The target is a GATA-type domain-containing protein from Pleosporales, possibly a single domain of it.

Target sequence: MASESHQHSKEPSNPNASESPFKVTMQYDPQGEWTLHRLESATSFGCGQCNKQKKAKLVATRHGQWDDLCCNGCYGLLLSKGK

Starting antibody Fv, with VH and VL each numbered sequentially: VH: QVQLQQSAAELARPGASVKMSCKASGYIFIIFGMHWIKQRPGQGLEWIGYIDPGAGETEYNQKFRDKTTLTADKSSSTAYMQLSSLTSEDSAVYYCARDIDYDTGIYYWGQGTLVTVSA VL: QAVVTQESALTTSPGETVTLTCRSSTGAVTEDNAANWVQEKPDHLFTGLIGGTDDRVPGVPARFSGSLIGDKAALTITGAQTEDEAIYFCALWHEGSWVFGGGTKLTVL

All structures and binding effects described here come from computational prediction, not from measurement.

## Step 1: Neighbors in CDR-H3

VH D101F/Y102D exchanges an acid for an aromatic residue and an aromatic for an acid. The parent, at this point the starting design, has no reliable pose, so neither old residue has a known partner. The variant scores about the same and is also unplaced. The parent stays.

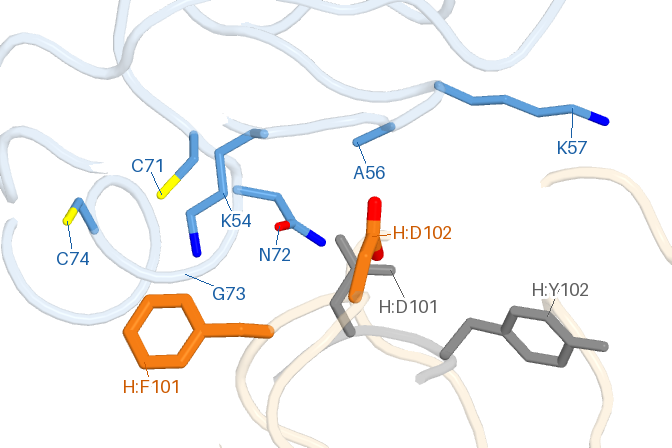
VH D101F/Y102D near target Lys54, Lys57 and Asn72, with the old binder overlaid on the new pose (old side chains gray, new orange, target blue). Only one of the repeated predictions is pictured each time, with dashes for its possible hydrogen bonds; the description keeps to bonds found in a majority of the models.

## Step 2: CDR-H2 and CDR-L1

VH G54S and VL D32L replace a flexible glycine and an acid, neither with assignable contacts. The pair is inferior by the score. Its pose remains uncertain, leaving open whether lost flexibility or lost charge matters.

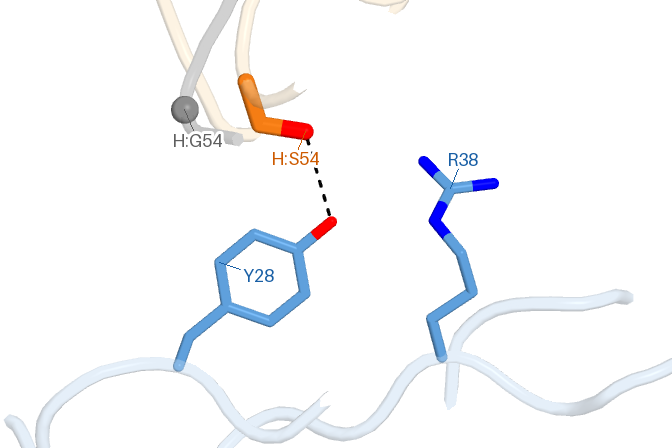
VH G54S with target Tyr28 and Arg38.

## Step 3: All three VH loops

VH I31T/D52M/T104Q alters three residues with unknown partners. By the score, this variant is inferior. No dependable pose emerges, though giving up both a hydrophobic side chain and an acid could be costly.

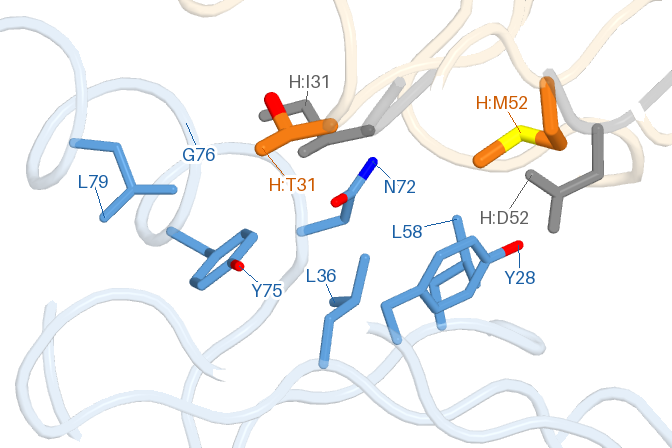
VH I31T/D52M with target Tyr28, Leu36, Asn72 and Tyr75.

## Step 4: Two acids and two other sites

VH I28F/G54N/E57V/D101P removes two carboxylates, enlarges residue 28 and replaces a glycine, all at sites without established contacts. The result is inferior and still cannot be placed. Lost charge or a proline constraining CDR-H3 might be responsible.

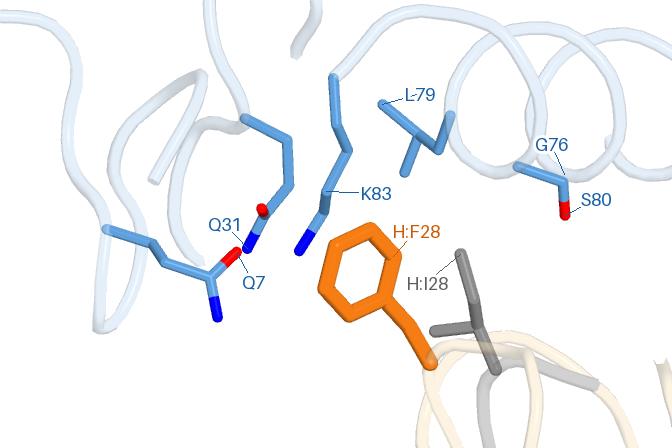
VH I28F with target Gly76, Leu79, Ser80 and Lys83.

## Step 5: Hydroxyls in CDR-H1

VH I28T/F32Y introduces hydroxyls at two hydrophobic positions whose partners are undefined. The score is essentially unchanged. The added polarity yields no trustworthy pose, and the parent is kept.

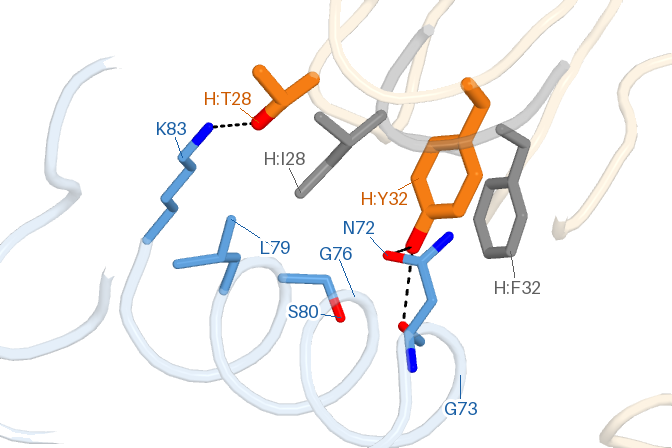
VH I28T/F32Y with target Asn72, Gly73, Gly76 and Leu79.

## Step 6: Rings in CDR-H1

VH I30F/F32P moves the aromatic ring two positions earlier and leaves proline in its place. Neither old side chain has a known contact. The variant roughly ties the parent and is set aside, its orientation equally unresolved.

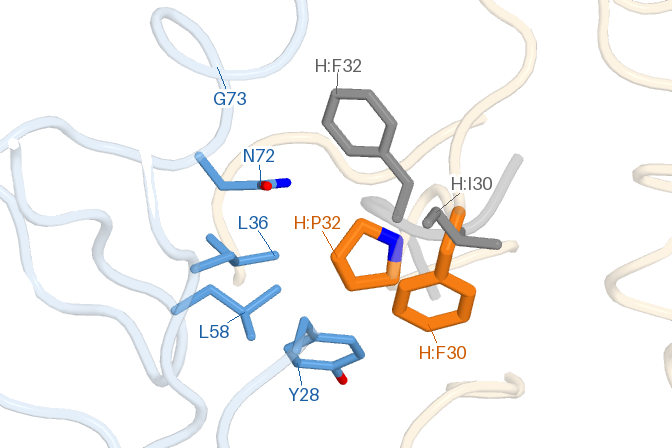
VH I30F/F32P with target Tyr28, Leu36 and Asn72.

## Step 7: Bulk in CDR-H2 and CDR-H3

VH Y50Q/D52M/A55F/D101W replaces four residues of unknown role, including two aspartates. The score marks it as inferior. With no credible pose, crowding cannot be distinguished from loss of charge.

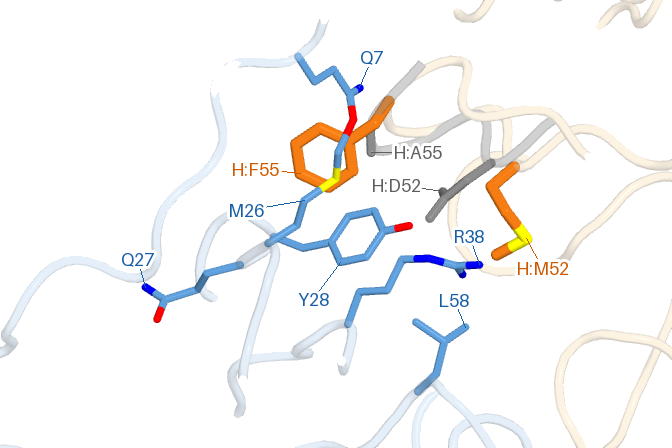
VH D52M/A55F with target Met26, Tyr28 and Arg38.

## Step 8: Beta-branched residues

VH I28V/G54T trims an isoleucine and gives a glycine a side chain, again without contacts to consult. The score stays about level, and the parent stands. The pose is still unsettled, but replacing VH Gly54, as steps 2 and 4 also do, evidently need not carry a penalty.

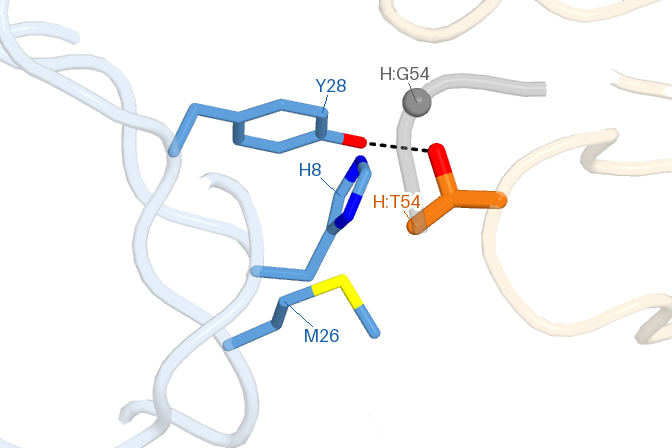
VH G54T with target His8, Met26 and Tyr28.

## Step 9: Glycine and histidine

VH E59G/Y102H removes an acid and shrinks an aromatic ring, neither with an identified partner. The score hardly distinguishes variant from parent. No interface becomes clear, and neither mutation is retained.

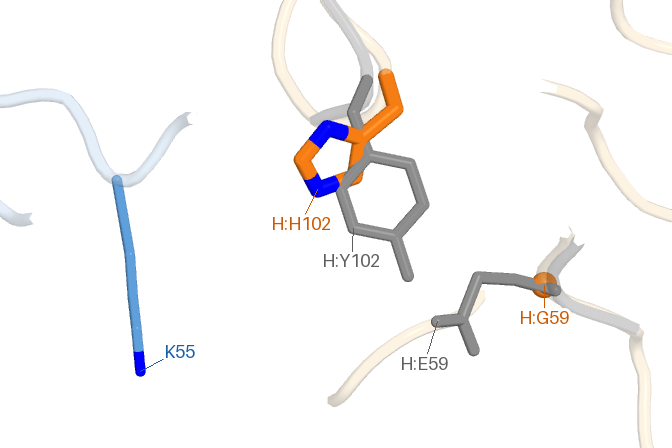
VH E59G/Y102H near target Lys55, with the old binder overlaid on the new pose.

## Step 10: Aromatics at 31 and 101

VH I31F/D101Y/D103T adds two rings and removes two CDR-H3 acids, at positions without defined contacts. This combination is inferior by the score. It has no reliable pose either, so extra aromatic surface does not by itself secure a site.

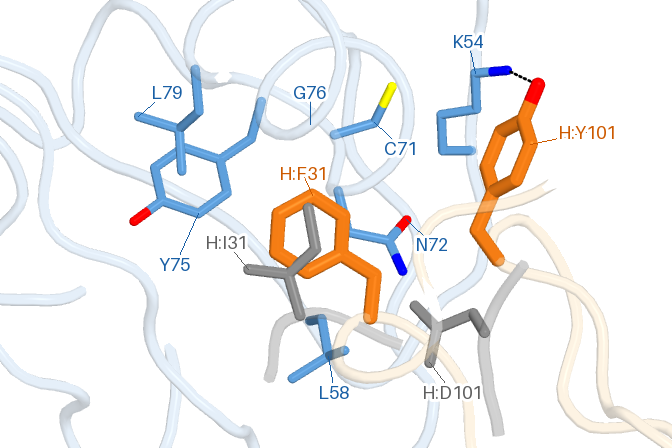
VH I31F/D101Y with target Lys54, Leu58, Asn72 and Tyr75.

## Step 11: Two isoleucines

VH I28L/I31S reshapes one isoleucine and makes another small and polar; what they touch is unknown. The variant proves inferior and stays unplaced. Steps 3 and 10 also replace VH Ile31 and lose ground, suggesting that its size and shape matter, although it never changes alone.

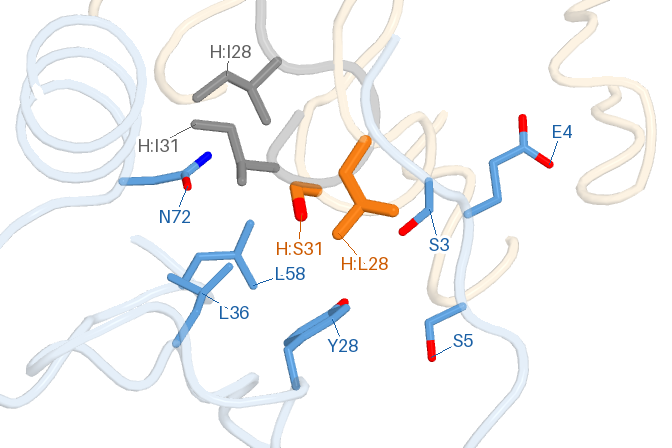
VH I28L/I31S with target Tyr28, Leu36, Leu58 and Asn72.

## Step 12: Surface charge

VH E57K/E59G/D103N removes three acids without known partners and adds a lysine. By the score it is inferior. No convincing pose explains this, but a more positive binder may be a poor match for the target's lysine-rich stretch.

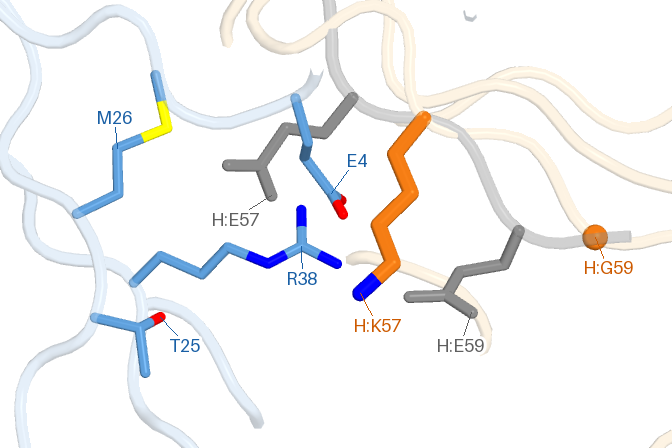
VH E57K/E59G with target Glu4, Thr25, Met26 and Arg38.

## Step 13: Smaller side chains

VH I31A/Y50P/D52N/D103G shrinks three side chains and neutralizes a fourth, none with established contacts. An inferior score follows, again without a dependable pose. Losing VH Ile31 or Asp52 could contribute, as could proline's restriction of the backbone.

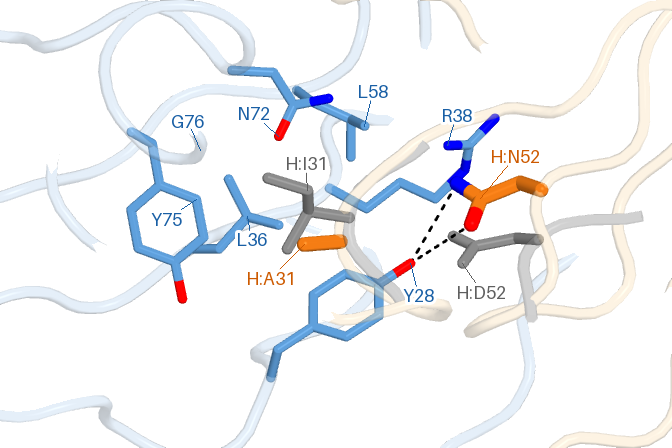
VH I31A/D52N with target Tyr28, Leu36, Arg38 and Asn72.

## Step 14: Charges in CDR-H1 and CDR-H3

VH I31K/F32Y/Y102D introduces a base, a hydroxyl and an acid where the parent's contacts are undefined. The variant is inferior by the score and has no clear orientation. F32Y and Y102D have each appeared in a near tie, which casts suspicion on I31K without isolating it.

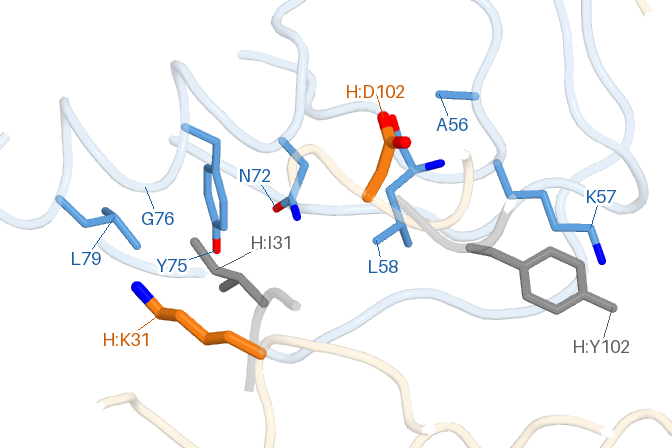
VH I31K/Y102D with target Lys57, Leu58, Asn72 and Tyr75.

## Step 15: Residue 33 and the CDR-H3 tip

VH G33A/Y102D/D103S/T104S adds a methyl group in CDR-H1, shifts an acid one position earlier and makes the CDR-H3 tip smaller. None of the old residues has an assignable partner.

This variant is superior by the score and becomes the parent. A pose can now be read: VH Asp102 lies against target Lys54, and VH Ser103 grazes target Lys55. VH Ala33 and Ser104 make no persistent contact. A slimmer loop that keeps its negative charge may fit this basic strand more readily. Y102D brings no gain in steps 1 and 14, so any benefit appears to depend on the accompanying changes.

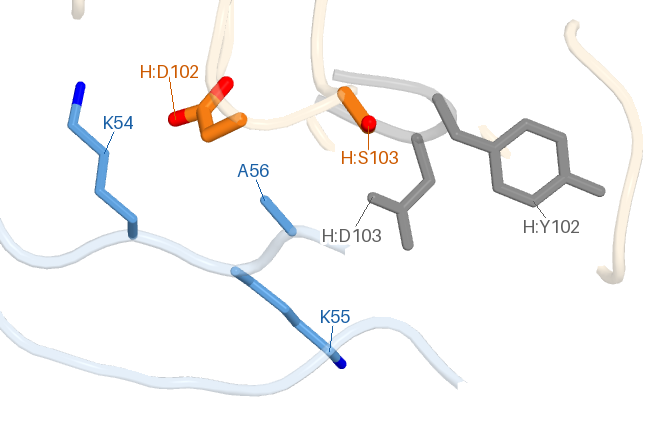
VH Y102D/D103S with target Lys54, Lys55 and Ala56, the old binder overlaid on the new pose.

## Step 16: CDR-H1 and CDR-L3

VH I28T is combined with VL S97Y. In the parent, VH Ile28 rests on Leu79 of the target's helix, while VL Ser97 has no lasting contact.

The variant is far superior by the score and takes over as parent. VH Thr28 still meets Leu79, and VL Tyr97 makes no stable contact. The gains lie elsewhere. VH Phe32 now packs against target Gly76, and VH Asp102 hydrogen-bonds to the backbone of target Leu58 and, through its own backbone, to target Asn72. The smaller threonine may let CDR-H1 settle against the helix, or the tyrosine may support the loops indirectly. Neither mutation is tested alone, and I28T gives no gain alongside F32Y in step 5.

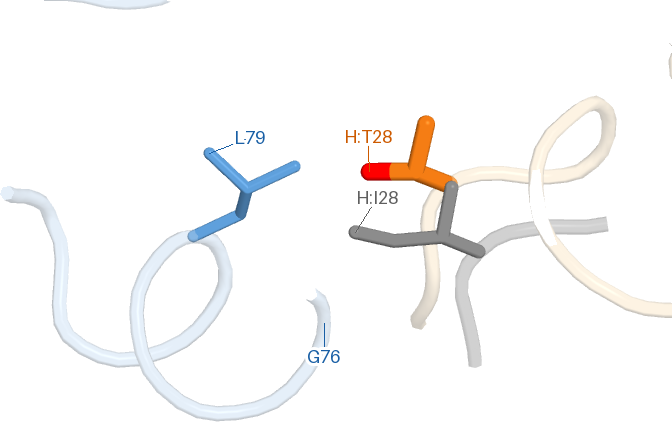
VH I28T with target Gly76 and Leu79.

## Step 17: The CDR-H3 base and CDR-L3

VH I106S/Y107F and VL G96S change three residues that have no sustained contact with the target. The score rates the variant superior, and it becomes the parent. The new residues also lack such contacts, so the interface does not explain the gain; an effect on loop shape is possible.

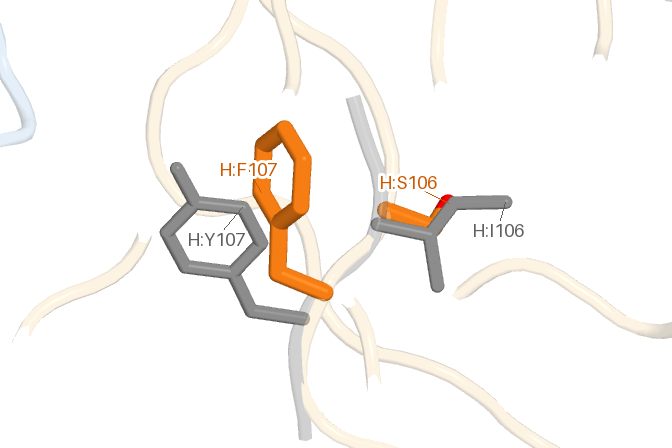
VH I106S/Y107F, with no target residue near enough to show.

## Step 18: CDR-H2 and CDR-H3

VH A55K/G56V/I100T/S103L alters four positions. In the parent, VH Ala55 sits against target Arg38, VH Ile100 brushes target Gly73, and VH Ser103 packs against target Lys54. VH Gly56 has no regular partner.

The variant is far inferior by the score and is dropped. It no longer has a reliable pose. Lysine beside Arg38 could be repelled, valine could strain CDR-H2, and leucine could crowd Lys54, but these effects cannot be separated.

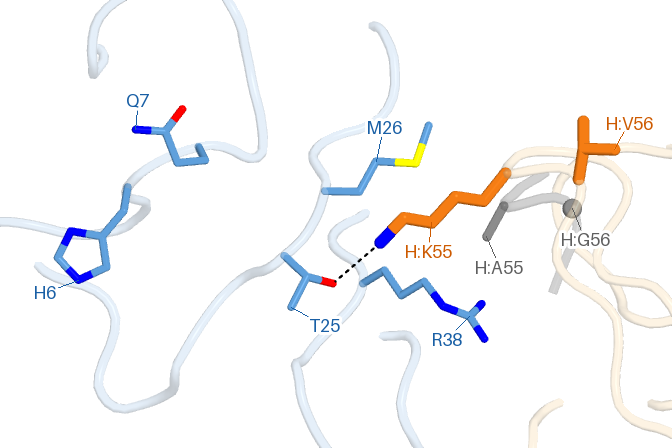
VH A55K/G56V with target Thr25, Met26 and Arg38.

## What the predictions favor

The best design comes from step 17. It carries VH I28T/G33A/Y102D/D103S/T104S/I106S/Y107F and VL G96S/S97Y, has a confidently predicted interface, and is far superior to the start by the score.

Final sequence: VH: QVQLQQSAAELARPGASVKMSCKASGYTFIIFAMHWIKQRPGQGLEWIGYIDPGAGETEYNQKFRDKTTLTADKSSSTAYMQLSSLTSEDSAVYYCARDIDDSSGSFYWGQGTLVTVSA VL: QAVVTQESALTTSPGETVTLTCRSSTGAVTEDNAANWVQEKPDHLFTGLIGGTDDRVPGVPARFSGSLIGDKAALTITGAQTEDEAIYFCALWHESYWVFGGGTKLTVL

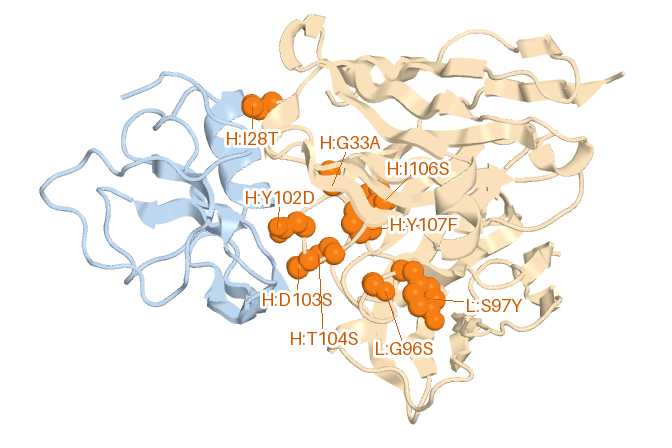
The final complex, with the target pale blue, the binder pale orange and side chains that differ from the start as orange spheres.

The predictions favor acids facing the target's basic residues. In the modelled complex, VH Asp52 and Glu57 form salt bridges with target Arg38, and Glu57 also reaches Lys57. VH Asp101 pairs with target Lys54, VL Asp32 with Lys55, and VL Asp55 with Lys52 and Lys54. VH Asp102 serves differently, packing on target Ala56 and Leu58 and hydrogen-bonding to Asn72 and the backbone of Lys57 and Leu58.

CDR-H1 supplies the hydrophobic fit. VH Ile30 meets target Tyr28, while VH Ile31 packs on Leu36 and Tyr75 and makes a backbone hydrogen bond to Asn72. The ring of VH Phe32 covers target Asn72, Gly73 and Gly76, where the glycines leave room on the helix. Compact residues suffice at VH 28, 55 and 103, against target Leu79, Arg38 and Lys54 respectively.

The predictions argue against replacing VH Ile31, removing the salt-bridging acids, or adding bulk and positive charge near target Arg38 and Lys54. These cautions are inferences from combined mutations, most of them made on a parent without a reliable pose.